# Minibinder design against ORF079

Target, ORF079: MPEDFKEFSVKVWRTNSNMTQQDVADKLGVTKQSVIRWEKDSTELKGLQLYALAKLFNTEVDYIKAKKI

Starting minibinder: QLSVGGLTLKDTPETRKILKELYRVFIYGPEDPKEAQKEFAKIANELLKLNGPKRRIDPDIKKSADLFFKIIQLAARVMKESGEMPLPDENQ

Folding the sequences together gives this model.
């Protein structure tokens, strides 16, 4: 990364946004279990899911801890 | 009609088919966010073209994010109604 950055887990972004796991699930049209799974293991995130989370949290994909690269 | 928020699409078999495809891209699509976004946008533009030229993904501002989420919500609804909503790896 060419700039200063700090990445946070999905859980940190969600809690900082004052959202429950169900709130995220409802917004994205997925099950709560999917959100729980993403928080436990970020390698479960597909690219569009990561993009959706970035948009939901008003951030960039680079600032969310997910599969490296 | 298929509606969420200010987005309304014609309720046709073709529209439902495209929405299901968009949902599958959302769930099973590429791991690379850039490739996934390209694939989604390509299919989403087909959906919007089918539903008339006044429906498009807004490239500006937060309105693009709102349209994106509305399409995903409609896609999820169509998948649930069709009984084709596979749980990715069960409900666990």
């Amino acid at each position: 990364m060419p700039e200063d950055f700090k990445e946070f887990s999905v859980k940190v972004w969600r809690t900082n946004s004052n959202m429950t796991q169900q709130d995220v699930a409802d917004k994205l049209g997925v099950t709560k279990q999917s959100v729980i799974r993403w928080e436990k293991d970020s390698t479960e995130l597909k690219g569009l899911q990561l993009y959706a989370l970035a948009k939901l949290f008003n951030t960039e994909v680079d600032y969310i801890k997910a599969k490296k690269i | 009609q298929l509606s969420v928020g200010g987005l309304t699409l014609k309720d046709t078999p073709e529209t439902r088919k495209i929405l299901k495809e968009l949902y599958r891209v959302f769930i099973y699509g590429p791991e690379d966010p850039k490739e996934a976004q390209k694939e989604f946008a390509k299919i989403a533009n087909e959906l919007l073209k089918l539903n008339g030229p006044k429906r498009r993904i807004d490239p500006d501002i937060k309105k693009s994010a709102d349209l994106f989420f509305k399409i995903i919500q409609l896609a999820a609804r169509v998948m649930k109604e069709s009984g084709e909503m596979p749980l990715p790896d069960e409900n666990q």

All structures and effects described here were predicted by computation, and none was measured.

## 1. Y23T, Q73R and P88D

Together, Y23T, Q73R and P88D were expected to enhance affinity, and this mutant became the best design so far. Pro88 had only grazed the target, whereas Asp88 packed against target Thr31 and hydrogen-bonded to it. Thr23 lost the tyrosine's hydrogen bond to the backbone of target Gly29. Arg73 lost the glutamine's bond to the backbone of target Lys27 and placed a positive charge near that lysine. Elsewhere, binder Ile72 and Ala76 gained packing on target Leu28, while Phe69 lost it. No single edit could be credited.

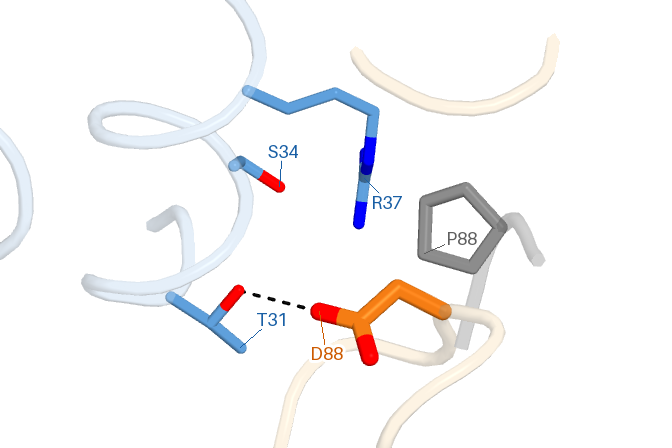
P88D beside target Thr31, Ser34 and Arg37, with the old side chain in gray, the new one in orange and the target's residues in blue. Dashes in these pictures mark polar contacts in a single prediction; the description keeps to bonds found in a majority of the models.

## 2. D88L

D88L left computed binding about the same and was not kept. Leucine could not form the aspartate's hydrogen bond to target Thr31 and made only faint contact there. This suggested that the bond contributed little and was unlikely to explain the first mutant's gain by itself.

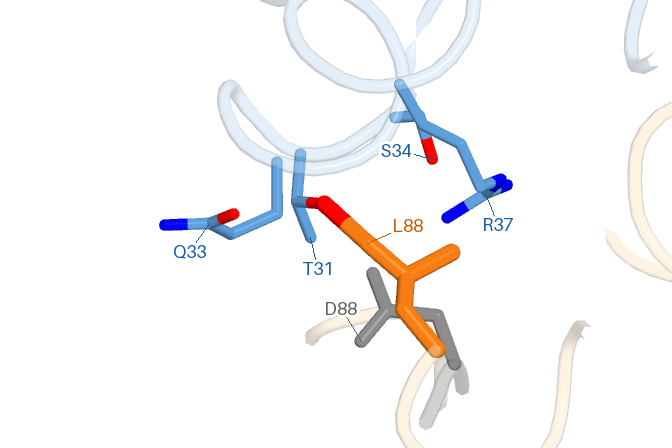
D88L with target Thr31, Gln33, Ser34 and Arg37.

## 3. F26Y

With F26Y, computed binding went up, and the edit was carried forward. Like the phenylalanine, Tyr26 packed on target Leu28, Val30, Leu48 and Gln49. It gave up contact with Ala52 and a backbone hydrogen bond to Gln49, but bonded to the backbone of Leu28.

The pose also shifted. Binder Glu31 lost a salt bridge to target Lys46 but now packed on Lys46 and Lys67 and made a backbone-to-backbone hydrogen bond with Gly47. A polar tip at position 26 may have suited the site, and the new seating of the loop may have helped too.

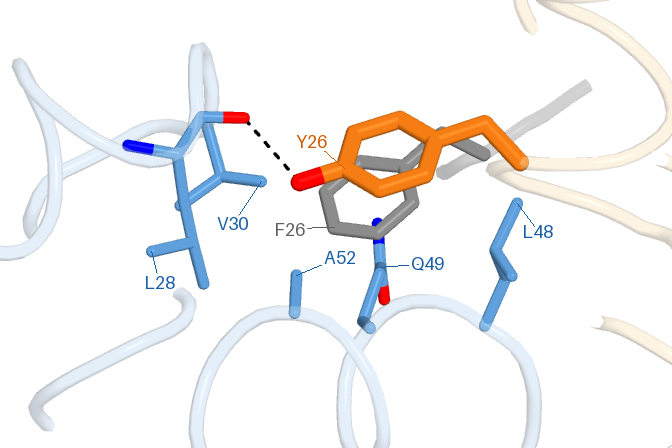
F26Y among target Leu28, Val30, Leu48, Gln49 and Ala52.

## 4. V25L

The predicted effect of V25L was strongly negative, so valine stayed. Leu25 packed on target Leu48, which the valine had only brushed. However, binder Glu31 lost its packing on target Lys46 and Lys67 and its backbone bond to Gly47, which now bonded to binder Pro30. The larger side chain may have won its contact by displacing the nearby loop.

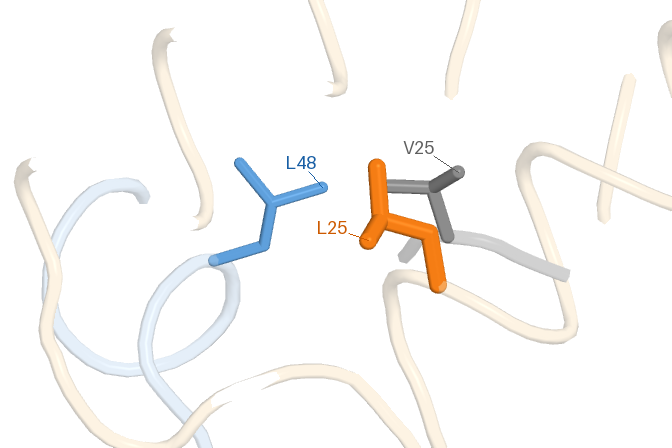
V25L next to target Leu48.

## 5. S64N

S64N made no appreciable difference in the prediction, and the best design so far stood. Neither serine nor asparagine at this position in the third helix made lasting contact with the target. A backbone hydrogen bond appeared between binder Lys62 and target Lys55, with no evident benefit.

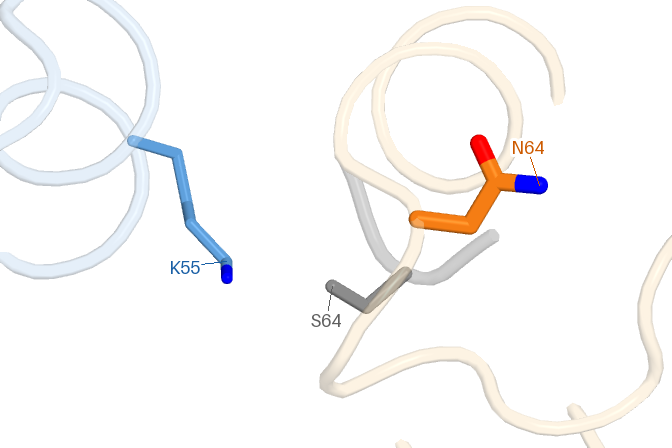
S64N and target Lys55.

## 6. Q37E, F68I and F69Y

The mutant carrying Q37E, F68I and F69Y came out far behind in the prediction and was dropped. Phe68 had lain against target Leu48, Tyr51, Ala52 and Lys55, but the smaller Ile68 hardly reached Leu48. Glu37 packed on target Leu48, where the glutamine had packed on Tyr51, and Tyr69 kept the phenylalanine's partners.

The pose moved, costing binder Tyr26 its bond to target Leu28 and binder Glu31 its contacts with Lys46 and Gly47. Losing the broad ring at position 68 was a plausible cause, though that edit was not tested alone.

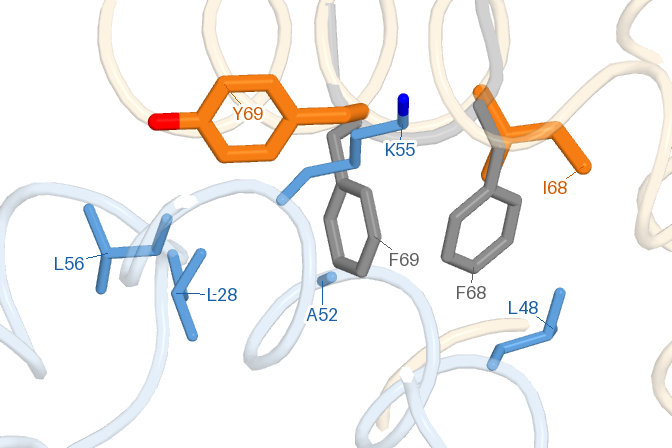
F69Y and F68I with target Leu28, Leu48, Ala52, Lys55 and Leu56, the old binder superimposed on the new pose.

## 7. E90K

E90K was computed to be highly unfavorable and was not adopted. Glu90, in the binder's tail, had made only marginal contact with target Thr31, and Lys90 made no stable contact at all. So small a change did not explain the drop. One possibility was that reversing the charge made the acidic tail a poorer match for the area around target Arg37.

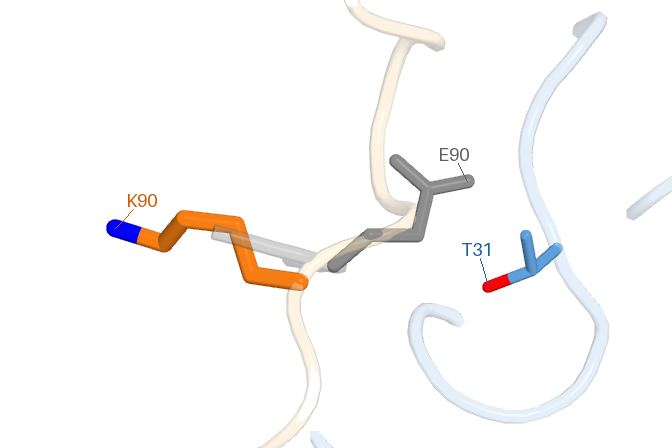
E90K and target Thr31.

## 8. D32A

Computed binding went down sharply with D32A, and aspartate was retained. Asp32 had packed on target Ile69, which alanine did not reach. The pose shifted, binder Glu31 lost its contacts with target Lys46 and Gly47, and binder Pro33 left target Leu50. Aspartate often stabilizes the start of a helix, so its main role may have been to hold these neighbors in place where the loop entered the second helix.

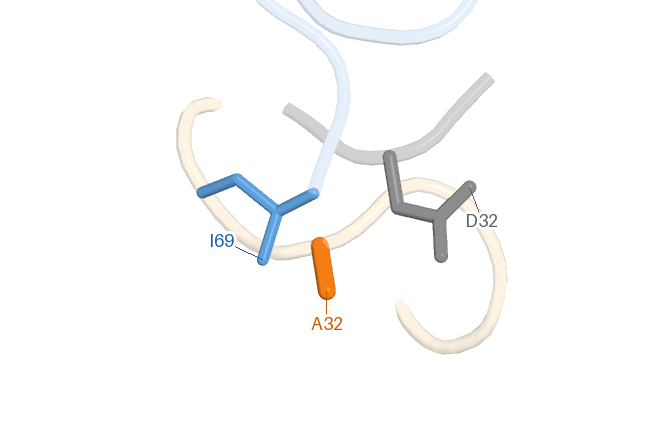
D32A near target Ile69.

## 9. A65R, F69Y and D89N

A65R, F69Y and D89N together were expected to reduce affinity greatly, and none was kept. Where Ala65 had only skimmed target Lys55, Arg65 packed on Tyr51, bonded to the backbone of Thr59 and formed a salt bridge with Glu60. Tyr69 stayed on target Lys55 and Leu56 but lost Leu28 and Ala52. The neutral Asn89 lost the aspartate's packing and salt bridge with target Arg37.

In the shifted pose, binder Glu31 again lost its packing on the target lysines and its bond to Gly47. The arginine's new contacts apparently could not offset these losses.

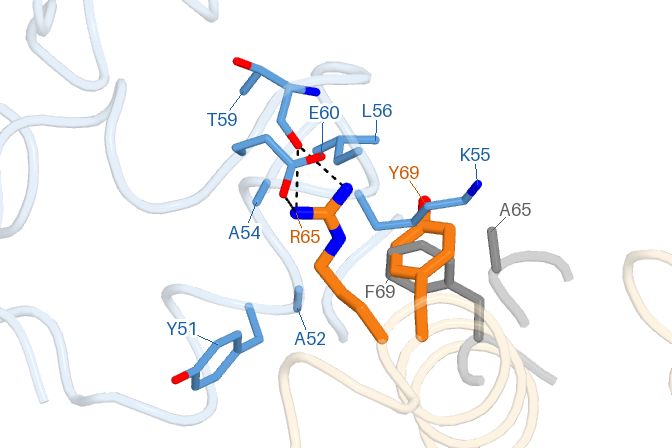
F69Y and A65R with target Tyr51, Ala52, Lys55, Leu56, Thr59 and Glu60.

## 10. E31T, A65L and F68R

The predicted effect of combining E31T, A65L and F68R was severely negative, and the mutant was set aside. It had no reliable pose, so only the old contacts could be read. Threonine lacked the charge for Glu31's salt bridge with target Lys67, and arginine put a charge where Phe68 had covered the largely nonpolar patch around target Leu48, Tyr51 and Ala52. Either could have been damaging, and the part played by Leu65 was unknown.

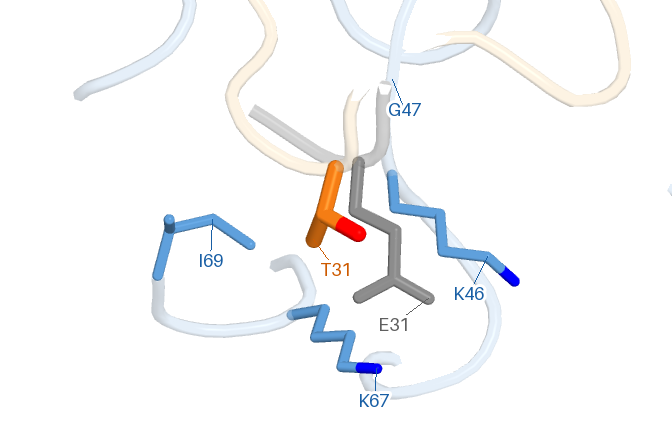
E31T with target Lys46, Gly47, Lys67 and Ile69, the mutant superimposed on the earlier design's pose.

## 11. E31D, P33A and Q37A

E31D, P33A and Q37A put this mutant far behind in the prediction, and it was discarded. No dependable binding arrangement emerged. All three edits shortened or trimmed interface residues: Glu31 had reached target Lys46 and Lys67, Pro33 had packed on Leu50 and Val61, and Gln37 had rested on Tyr51. Aspartate preserved the charge at position 31, but its effect could not be separated from those of the alanines.

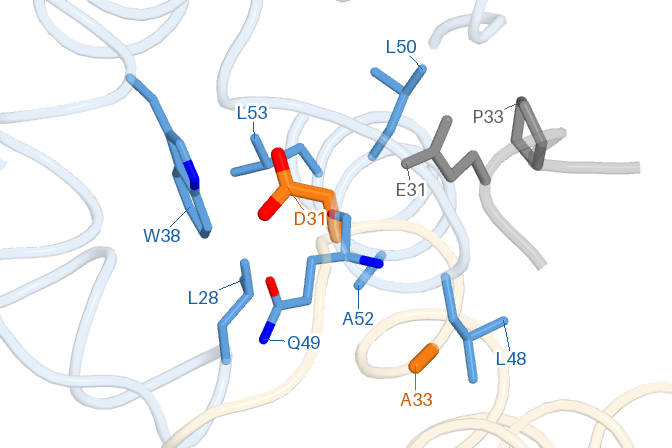
E31D and P33A with target Leu48, Gln49, Leu50 and Ala52, the mutant overlaid on the earlier design's pose.

## 12. P30R

P30R was computed to be very unfavorable, so proline remained. The mutant could not be placed on the target with confidence, although Pro30 had made only light contact with target Gly47 and Leu48. The proline may have mattered for stiffening the loop just before binder Glu31. An added positive charge may also have been unwelcome in a loop that faced target lysines.

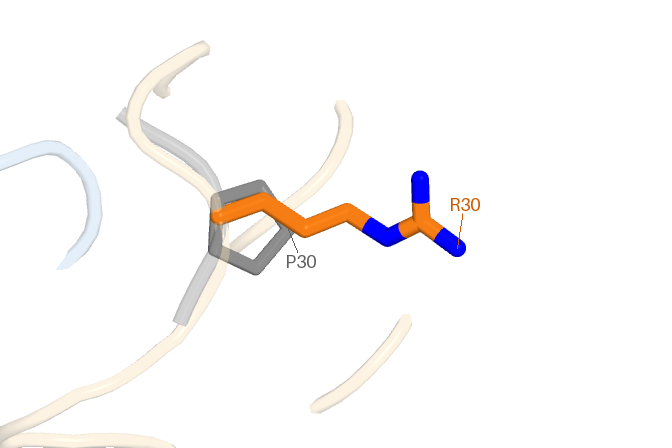
P30R, with no target residue near enough to be drawn.

## 13. Y26R

Y26R was expected to enhance affinity, and this mutant became the best design so far. Arg26 kept the packing on target Val30 and Gln49 but lost the tyrosine's contacts with Leu28 and Leu48, including the hydrogen bond. Neither that bond nor an aromatic ring was therefore required.

The gains lay elsewhere. Binder Glu31 regained its salt bridge with target Lys46, Phe69 packed on target Lys27, and Ile72 packed on target Leu28. Glu31 no longer packed on target Lys67, though their salt bridge held, and binder Asp32 left target Ile69. A long, flexible side chain with a polar end may have let the surrounding residues settle better.

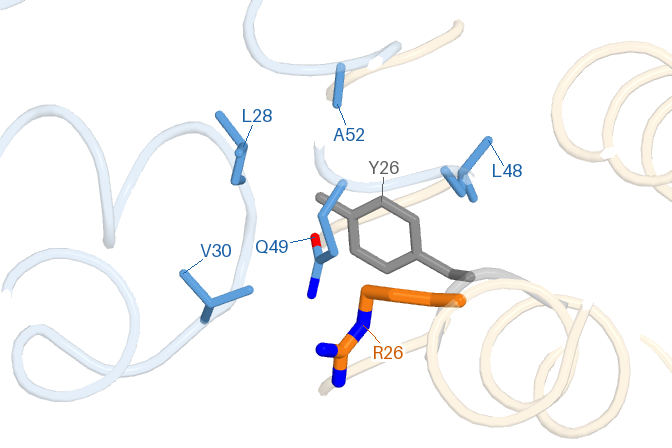
Y26R among target Leu28, Val30, Leu48, Gln49 and Ala52.

## 14. E31S

With E31S, computed binding fell steeply, and glutamate was kept. Ser31 preserved the backbone bond to target Gly47 but lost the packing on Lys46 and the salt bridges with Lys46 and Lys67. Hydrogen bonds from binder Arg73 to target Lys27 and from binder Gln92 to target Thr31 also disappeared. As the only edit made at position 31 alone, it indicated that the acidic side chain mattered beyond the backbone bond.

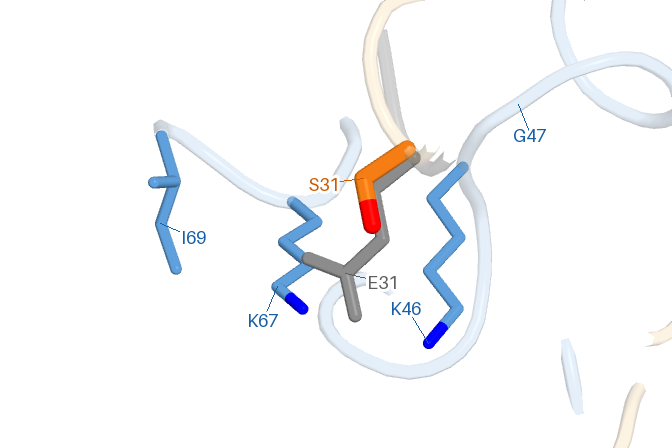
E31S with target Lys46, Gly47, Lys67 and Ile69.

## 15. F40R

F40R had a large negative predicted effect and was rejected. Phe40, in the second helix, had packed on target Leu48, and the mutant yielded no trustworthy pose. A charged side chain was probably a poor partner for that leucine, and it may also have disturbed the binder's own packing.

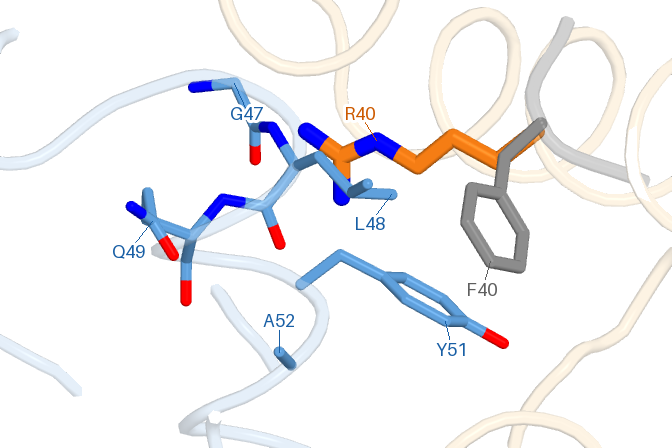
F40R with target Gly47, Leu48, Gln49, Tyr51 and Ala52, the mutant overlaid on the earlier design's pose.

## 16. F69V, E90P and Q92I

The combination of F69V, E90P and Q92I came out far behind in the prediction and was not carried forward. Phe69 had spanned target Lys27, Lys55 and Leu56, whereas the short Val69 only grazed Lys27 and Leu28. Pro90 kept the glutamate's backbone bond to target Ser34 and its packing on Arg37, and added packing on Glu44. Ile92 extended the glutamine's backbone bonding from target Thr31 to Ser34 as well. The lost ring was a likely cause, but so was the lost charge at position 90, given the result of E90K.

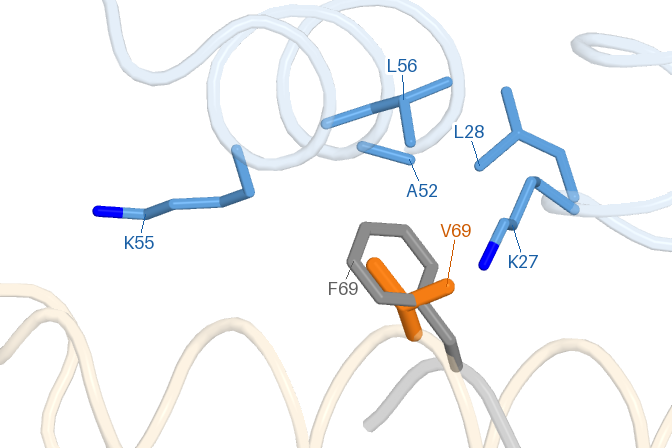
F69V with target Lys27, Leu28, Ala52, Lys55 and Leu56.

## 17. P33S

P33S was expected to reduce affinity substantially, and the best design so far was unchanged. Pro33 had begun the second helix with its ring against target Leu50, Tyr51 and Val61. With serine, the predicted pose was too uncertain to interpret. A small polar residue probably offered neither the nonpolar surface nor the rigidity of proline.

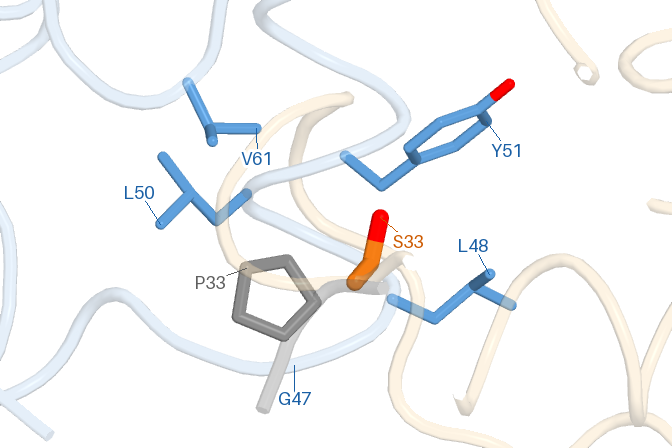
P33S with target Leu48, Leu50, Tyr51 and Val61, the mutant superimposed on the earlier design's pose.

## The final design

The best design overall was mutant 13, which carried Y23T, F26R (by way of tyrosine), Q73R and P88D. It came out far ahead of the starting design in the prediction, with a confidently modelled interface.

Final sequence: QLSVGGLTLKDTPETRKILKELTRVRIYGPEDPKEAQKEFAKIANELLKLNGPKRRIDPDIKKSADLFFKIIRLAARVMKESGEMPLDDENQ

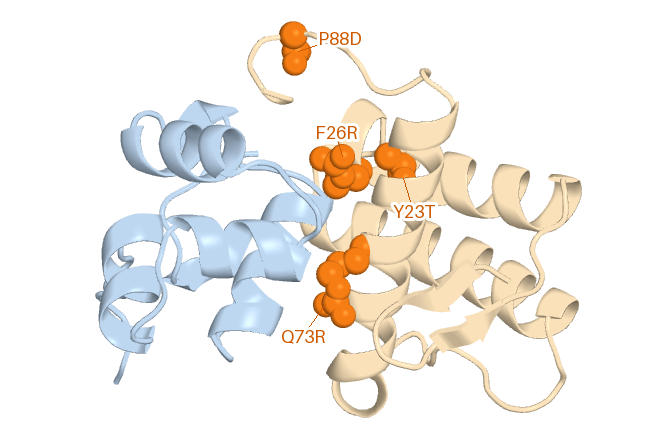
The final complex, with the target in pale blue, the binder in pale orange and the side chains that differ from the start as orange spheres.

## What the predictions favored for ORF079

The predictions favored a precisely seated binder loop at positions 30 to 33. Glu31 supplied a long acidic side chain for target Lys46 and Lys67 while its backbone bonded to Gly47. Pro33 covered target Leu50, Tyr51 and Val61, and Pro30 and Asp32 seemed to support the loop's shape.

Large nonpolar side chains were favored on the neighboring surface: binder Phe40 on target Leu48, Phe68 on Leu48, Tyr51 and Ala52, and Phe69 on Lys27, Lys55 and Leu56. The evidence for the last two came only from combined edits. At binder position 26, beside target Val30 and Gln49, a long side chain with a polar end did best, with arginine ahead of tyrosine and tyrosine ahead of phenylalanine. An acidic tail near target Arg37 also appeared preferable, while positions 64 and 88 tolerated the substitutions tried.

The changes to avoid were shortening or neutralizing binder Glu31, replacing the loop's prolines or Asp32, shrinking or charging the interface phenylalanines, enlarging Val25 and putting a positive charge at position 90. Mutants that gained contacts elsewhere but pulled binder Glu31 off target Lys46 and Gly47 consistently had much weaker predicted binding.